Biochemist: The target is a DED domain-containing protein from an unclassified Rotaria: MSGDFDFRALLLKIQDLLSDNDRHRFLFLLGEDVPRYLRDDPSLSGTLHVLESLFEQAIISNQDCDYLIKAFKKIHCNDAAKRLEGSFLQSLAKIRI

The starting nanobody, numbered sequentially along its chain, is: QVQLQESGGGLVQAGGSLRLSCAASGSISSFINMDWDRQAPGKQRELVATIGRRGTALYADSVKGRFTISRDNAKNTVYLQMNSLKPEDTAVYYCNAVRRTGRHGTEDYWGQGTQVTVSS

This is the structural model for those sequences.
Amino acid sequence: MSGDFDFRALLLKIQDLLSDNDRHRFLFLLGEDVPRYLRDDPSLSGTLHVLESLFEQAIISNQDCDYLIKAFKKIHCNDAAKRLEGSFLQSLAKIRI
Amino acid sequence: QVQLQESGGGLVQAGGSLRLSCAASGSISSFINMDWDRQAPGKQRELVATIGRRGTALYADSVKGRFTISRDNAKNTVYLQMNSLKPEDTAVYYCNAVRRTGRHGTEDYWGQGTQVTVSS
């Protein structure tokens, strides 16, 4: 199973834990990093399209999630940030074994 | 390709400090992660610290609070500040960098390592 698949599964879990207010704040923070029509849809579906746009722009990947960690910290979703940090650190340690 | 050279290792008493440097022969701004690993005799190599291209630093539990990783893109150098050193920190420390080679591929670069020895 690819690291990308596992990373996307983690992002789905994190999105399921976010409130509507968290998603609004997330989209506001991202600003011009995504097209406006994606920022105007704070639904779960709209948020997933935003994440896909970030993947397509190579702003995030399973090996580069610094952007998302910083974003979640900025909107005070510290549990989401910690889940990303922990999963990434585990992935790096596992590669070394 | 890009070469990594570690420096700053040596012998230090427990409780002391060392600062390791990892100089790259080219720009590090394209690397997505730069890491410090260590390997003690008879043990597997373990991740010590990692820093992303936007500066998020993560640490192994065994060094959290004592070690600090940083990167200076202008100098193409990554640092590891090691404080409150313990004999258990004795190891060869390796610098590692990861660069994207395409949409789904990556490439790892490793230094030759620098010895850190902490006497009790």

Structural biologist: All structures and binding effects here are predictions from modelled interfaces, not measurements.

Biochemist: The binder's T106, in CDR3, hydrogen-bonds to and rests against target Q63. True or false: T106N weakens binding.

Structural biologist: False; predicted binding barely shifts. Asparagine keeps the hydrogen bond without the packing, so that packing seems dispensable. The baseline remains the starting design.

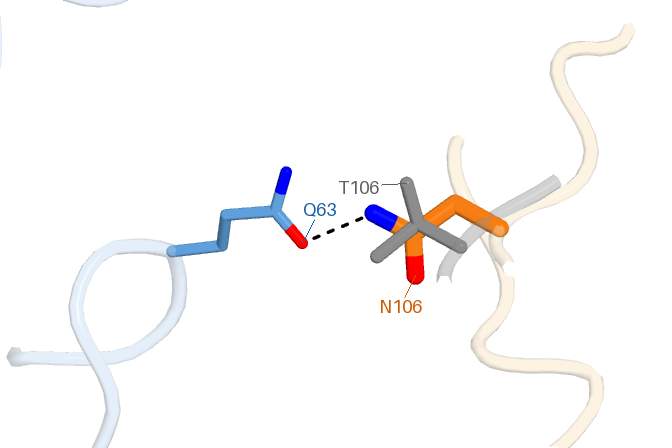
T106N beside target Q63, with the old side chain gray, the new one orange and target residues blue. Throughout, dashed lines are the polar contacts of just the one model drawn; the text follows the consensus of the predictions, so the two can differ.

Biochemist: In CDR1, D35 forms a salt bridge with target R96. Which way does D35E shift affinity?

Structural biologist: Sharply downward, in the prediction, with no reliable binding pose. The charge is unchanged, so glutamate's extra carbon may simply be too much to accommodate.

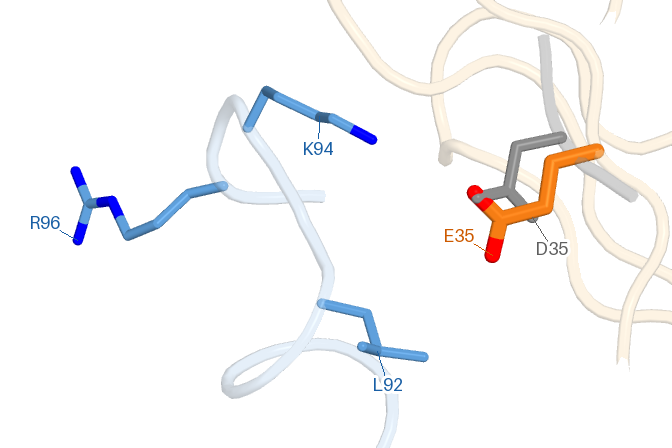
D35E with target L92, K94 and R96.

Biochemist: T56, in CDR2, hydrogen-bonds to target D66 through both backbone and side chain, and touches target I69. Does T56I diminish binding?

Structural biologist: No, predicted binding is undiminished. Isoleucine keeps the backbone bond and packs against target D66, I69 and K70, perhaps compensating for the lost hydroxyl. The binder's R54 also trades packing on target K70 for a salt bridge to D64. With no net gain, threonine stays.

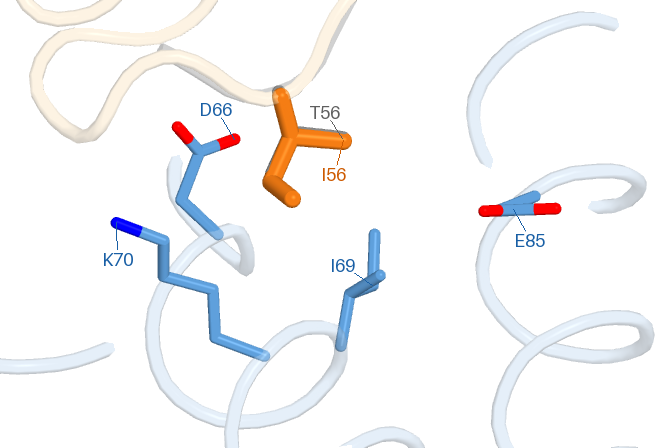
T56I with target D66, I69, K70 and E85.

Biochemist: N33, in CDR1, lies against target F88. True or false: N33M makes a weaker binder.

Structural biologist: True; it is predicted to be much weaker, with no convincing placement. Methionine might seem a natural partner for an aromatic ring, but this spot may also need a polar group.

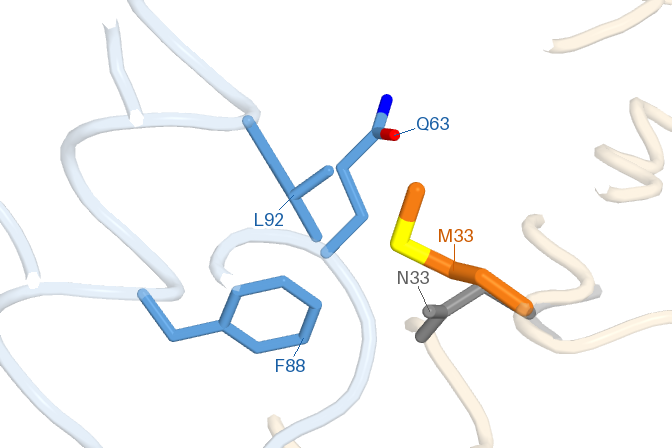
N33M laid onto the baseline's pose, with target Q63, F88 and L92.

Biochemist: The backbone of G55, in CDR2, hydrogen-bonds to target D66. Which direction do you predict for G55H?

Structural biologist: Neither; affinity is likely unchanged. The backbone bond survives and the ring adds no contact, so the baseline stands.

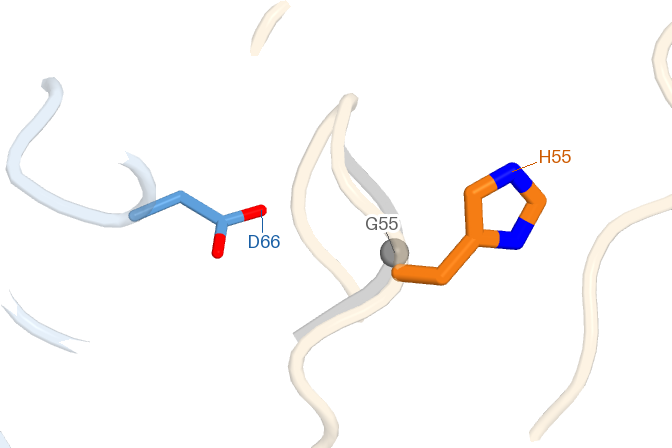
G55H beside target D66.

Biochemist: The binder's L58, also in CDR2, packs against target E85 and L89. Is binding diminished with L58V?

Structural biologist: Yes, severely in the model, which finds no dependable pose. Valine is shorter and branches earlier, so it probably cannot reproduce leucine's fit against that helix.

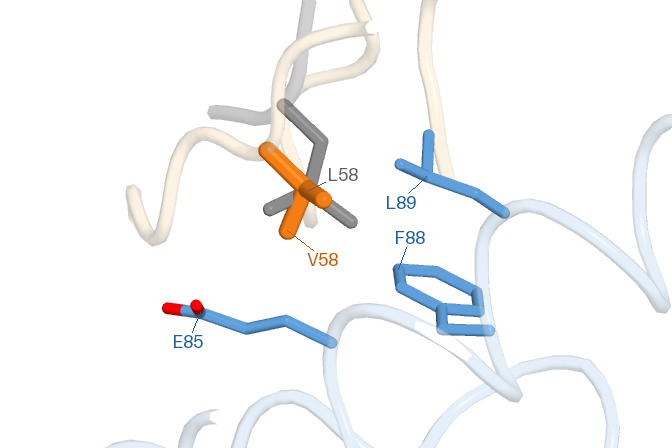
L58V with target E85, F88 and L89.

Biochemist: Back to the binder's G55 and its backbone bond to target D66. True or false: G55R weakens binding.

Structural biologist: False; computed binding hardly moves, and glycine stays. Arginine makes only the same backbone bond, with no salt bridge. As with histidine, the side chain appears to contribute little.

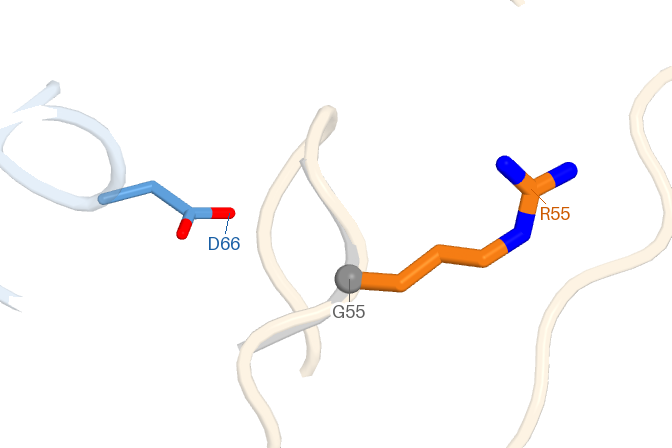
G55R beside target D66.

Biochemist: R54, in CDR2, makes backbone hydrogen bonds to target D66 and K70, and packs against those two and Y67. Where does R54Y take affinity?

Structural biologist: Upward; affinity likely rises, and this candidate becomes the baseline. Tyrosine retains all that packing and the bond to D66. The bond to K70 goes, as do those from binder R53 to target A58's backbone and from binder T106 to target Q63. A neutral ring may suit the surface beside Y67 and the positive K70 better than another positive charge does.

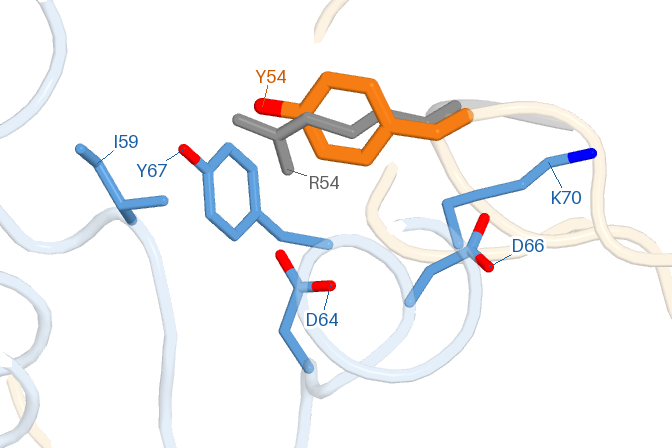
R54Y with target I59, D64, D66, Y67 and K70.

Biochemist: The binder's G52, in CDR2, only grazes target D66. Is binding diminished in the G52D candidate?

Structural biologist: Yes, the predicted loss is large, and the pose becomes uncertain. A carboxylate beside D66 would plausibly be repelled, and costly to shield from water.

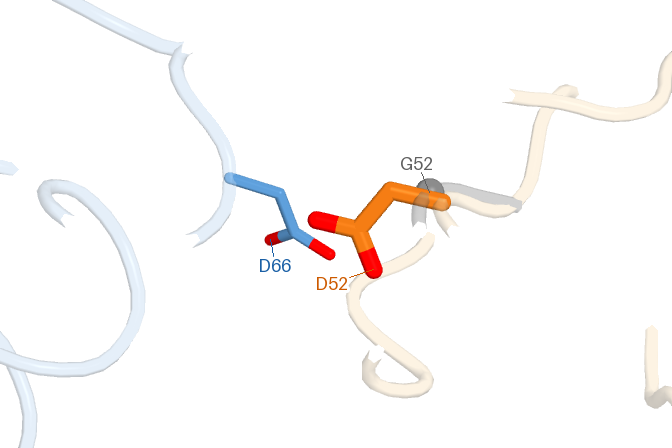
G52D laid onto the baseline's pose, beside target D66.

Biochemist: Take binder L58 again, against target E85 and L89. True or false: L58Y weakens binding.

Structural biologist: True, by a wide predicted margin, with no trustworthy pose. Both a smaller and a larger residue fare badly, suggesting that leucine's particular shape matters.

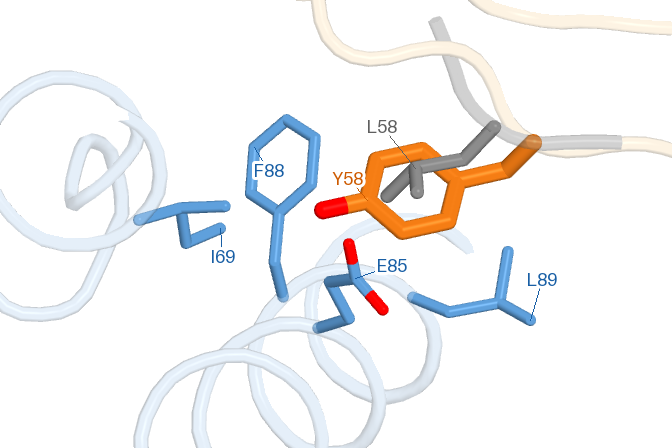
L58Y with target I69, E85, F88 and L89.

Biochemist: In this baseline, T106 just packs against target Q63. Which way does T106P move affinity?

Structural biologist: Neither way; it is expected to stay about level. Proline makes no lasting contact, hinting that this position matters little, though the binder also adopts a different pose, which clouds the comparison. Threonine stays.

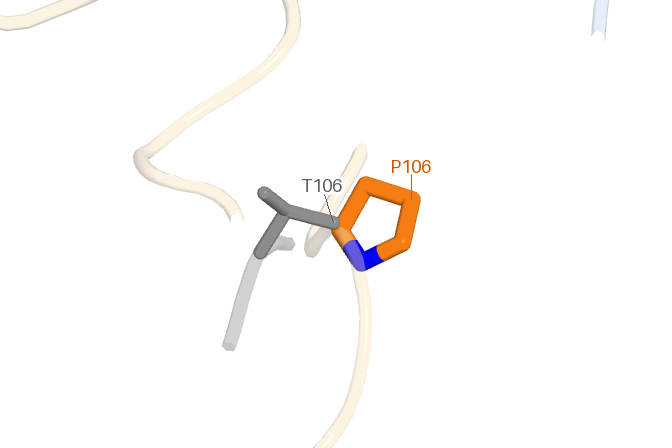
T106P, with the previous binder laid onto the new pose and no target residue near enough to draw.

Biochemist: Return to binder G52, at the edge of target D66. Does G52S diminish binding?

Structural biologist: Yes, greatly in the prediction, and no pose is well supported. Serine is neutral, so charge repulsion cannot explain both results here. Polar groups may be poorly satisfied in this space.

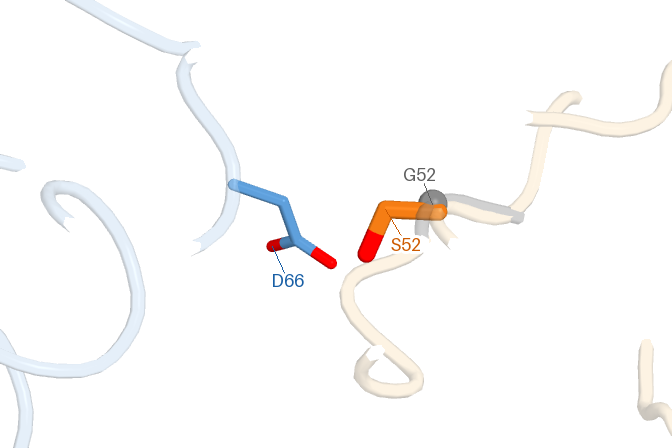
G52S laid onto the baseline's pose, beside target D66.

Biochemist: N33 still sits against target F88. True or false: N33R makes a weaker binder.

Structural biologist: False; it is predicted to be much stronger, and becomes the baseline. Arginine packs against target F88 and L92 and hydrogen-bonds to Q63's backbone, despite lying near the like-charged R96. In CDR3, R100 gains packing on target A58, and R103 a salt bridge to target E52. A long chain with a polar tip may supply what methionine cannot.

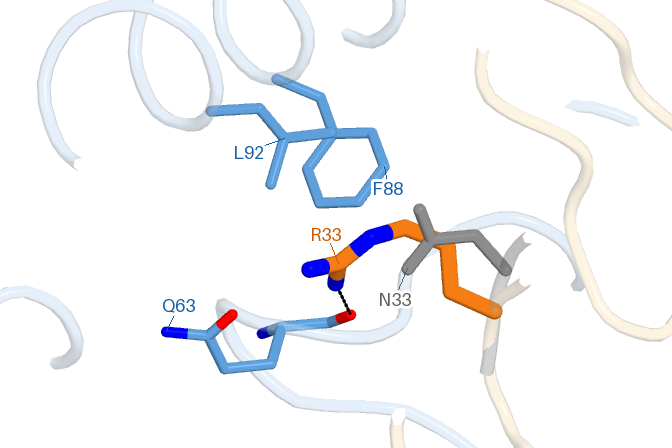
N33R with target Q63, F88 and L92.

Biochemist: That R103 pairs with target E52 but also lies near target R8. What direction do you predict for R103K?

Structural biologist: Neither; affinity is likely unchanged, so arginine stays. Lysine holds no steady contact, and losing the attraction may be offset by escaping the repulsion.

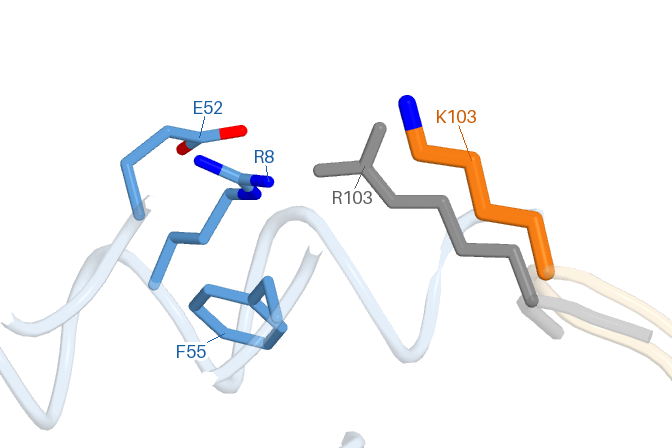
R103K with target R8, E52 and F55.

Biochemist: E107, in CDR3, has no persistent contact with the target. Is binding diminished by E107R?

Structural biologist: No, modelled binding is about the same. Arginine finds no partner either, which probably explains why reversing the charge matters so little. The baseline is unchanged.

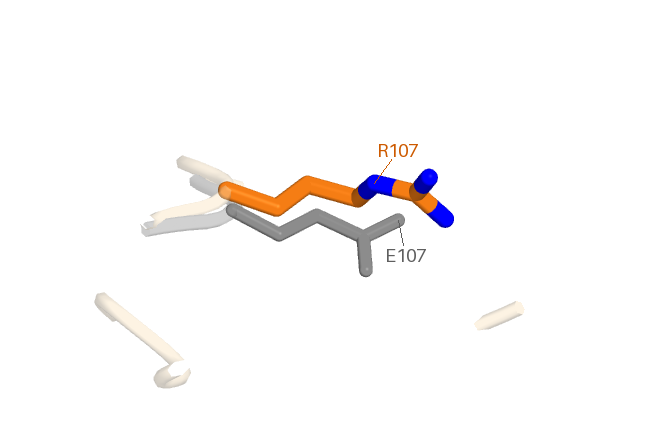
E107R, with no target residue close enough to draw.

Biochemist: The binder's R100 hydrogen-bonds to the backbones of target A58 and I60, and packs against A58. True or false: R100F weakens binding.

Structural biologist: True, predicted binding weakens. Phenylalanine keeps the packing but cannot make those bonds, the likeliest cause. Binder R103 also leaves target E52 and R8, and binder H104 moves from target D4 to F55. A new bond from R33 to target Q63 apparently does not compensate.

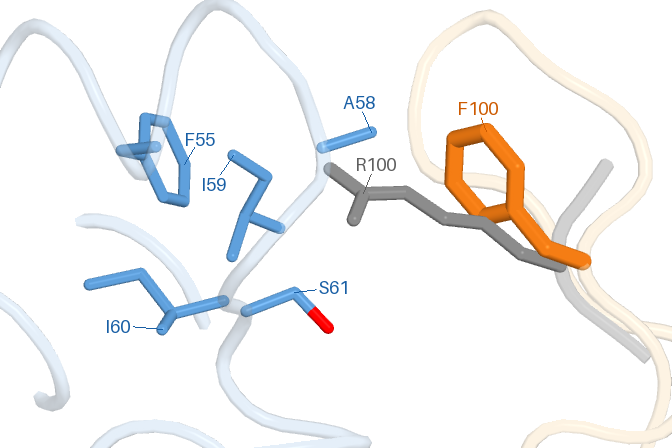
R100F with target F55, A58, I59, I60 and S61.

Biochemist: Consider D35 again, with its salt bridge to target R96. Which way does D35G shift affinity?

Structural biologist: Neither way, in the prediction, so aspartate stays. The bridge disappears, as do Y54's packing on target K70 and R103's bridge to target E52. However, R33 gains a bond to target Q63 and no longer sits close to R96, which may balance those losses. On this baseline the charge looks dispensable, consistent with glutamate's earlier trouble being its size.

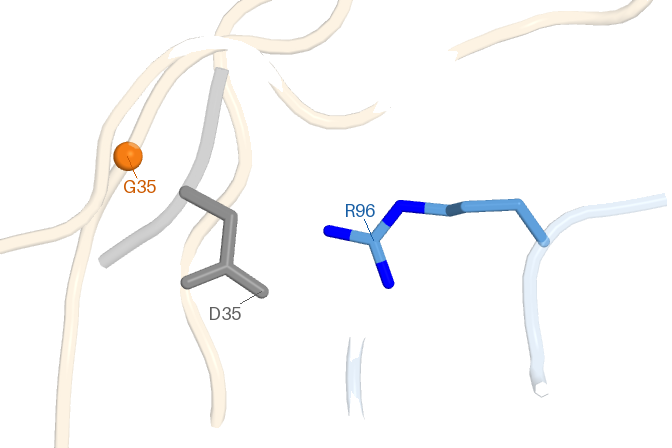
D35G beside target R96.

Biochemist: Binder G52 makes only glancing contact with target D66. Is binding diminished with G52L?

Structural biologist: No, it is predicted to be enhanced, and this candidate becomes the baseline. Leucine packs against target D66 and F88, although R33 loses its bond to Q63's backbone. The space seems to welcome a hydrophobic filler over a polar group, with the caveat that aspartate and serine were assessed without R33.

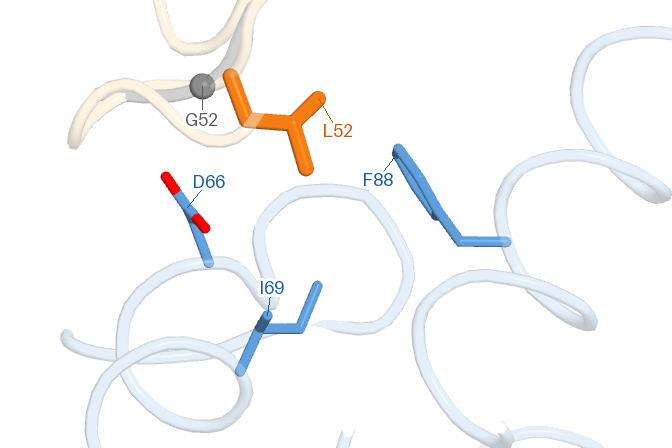
G52L with target D66, I69 and F88.

Biochemist: Which design comes out best overall?

Structural biologist: The one carrying R54Y, N33R and G52L. It has a confidently modelled interface and is predicted to bind far better than the starting nanobody: QVQLQESGGGLVQAGGSLRLSCAASGSISSFIRMDWDRQAPGKQRELVATILRYGTALYADSVKGRFTISRDNAKNTVYLQMNSLKPEDTAVYYCNAVRRTGRHGTEDYWGQGTQVTVSS

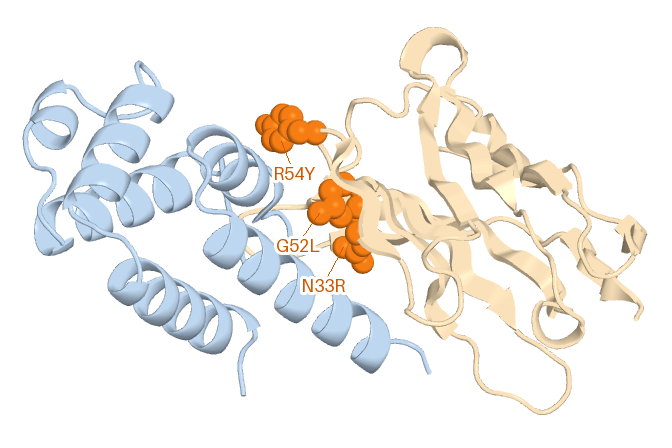
The final complex, with the target pale blue, the binder pale orange and the mutated side chains as orange spheres.

Biochemist: So what does this target want from a binder?

Structural biologist: The predictions favor covering the target's F88, L89 and L92 with well-fitted side chains: arginine at binder position 33, long with a polar tip, and leucines at 52 and 58. They also favor tyrosine at binder 54, against target Y67 and K70, and a hydrogen-bond donor like R100 facing the backbone around target A58.

The CDR2 backbone consistently bonds to target D66. Binder R53 pairs with target D64, and binder D37 and L47 meet target R96, though those three positions are never mutated. Binder positions 55, 56, 103, 106 and 107 tolerate the substitutions tried.

The predictions argue against aspartate or serine at binder 52, resizing the leucine at 58, methionine at 33, lengthening the acid at 35, and giving up the hydrogen bonds at 100.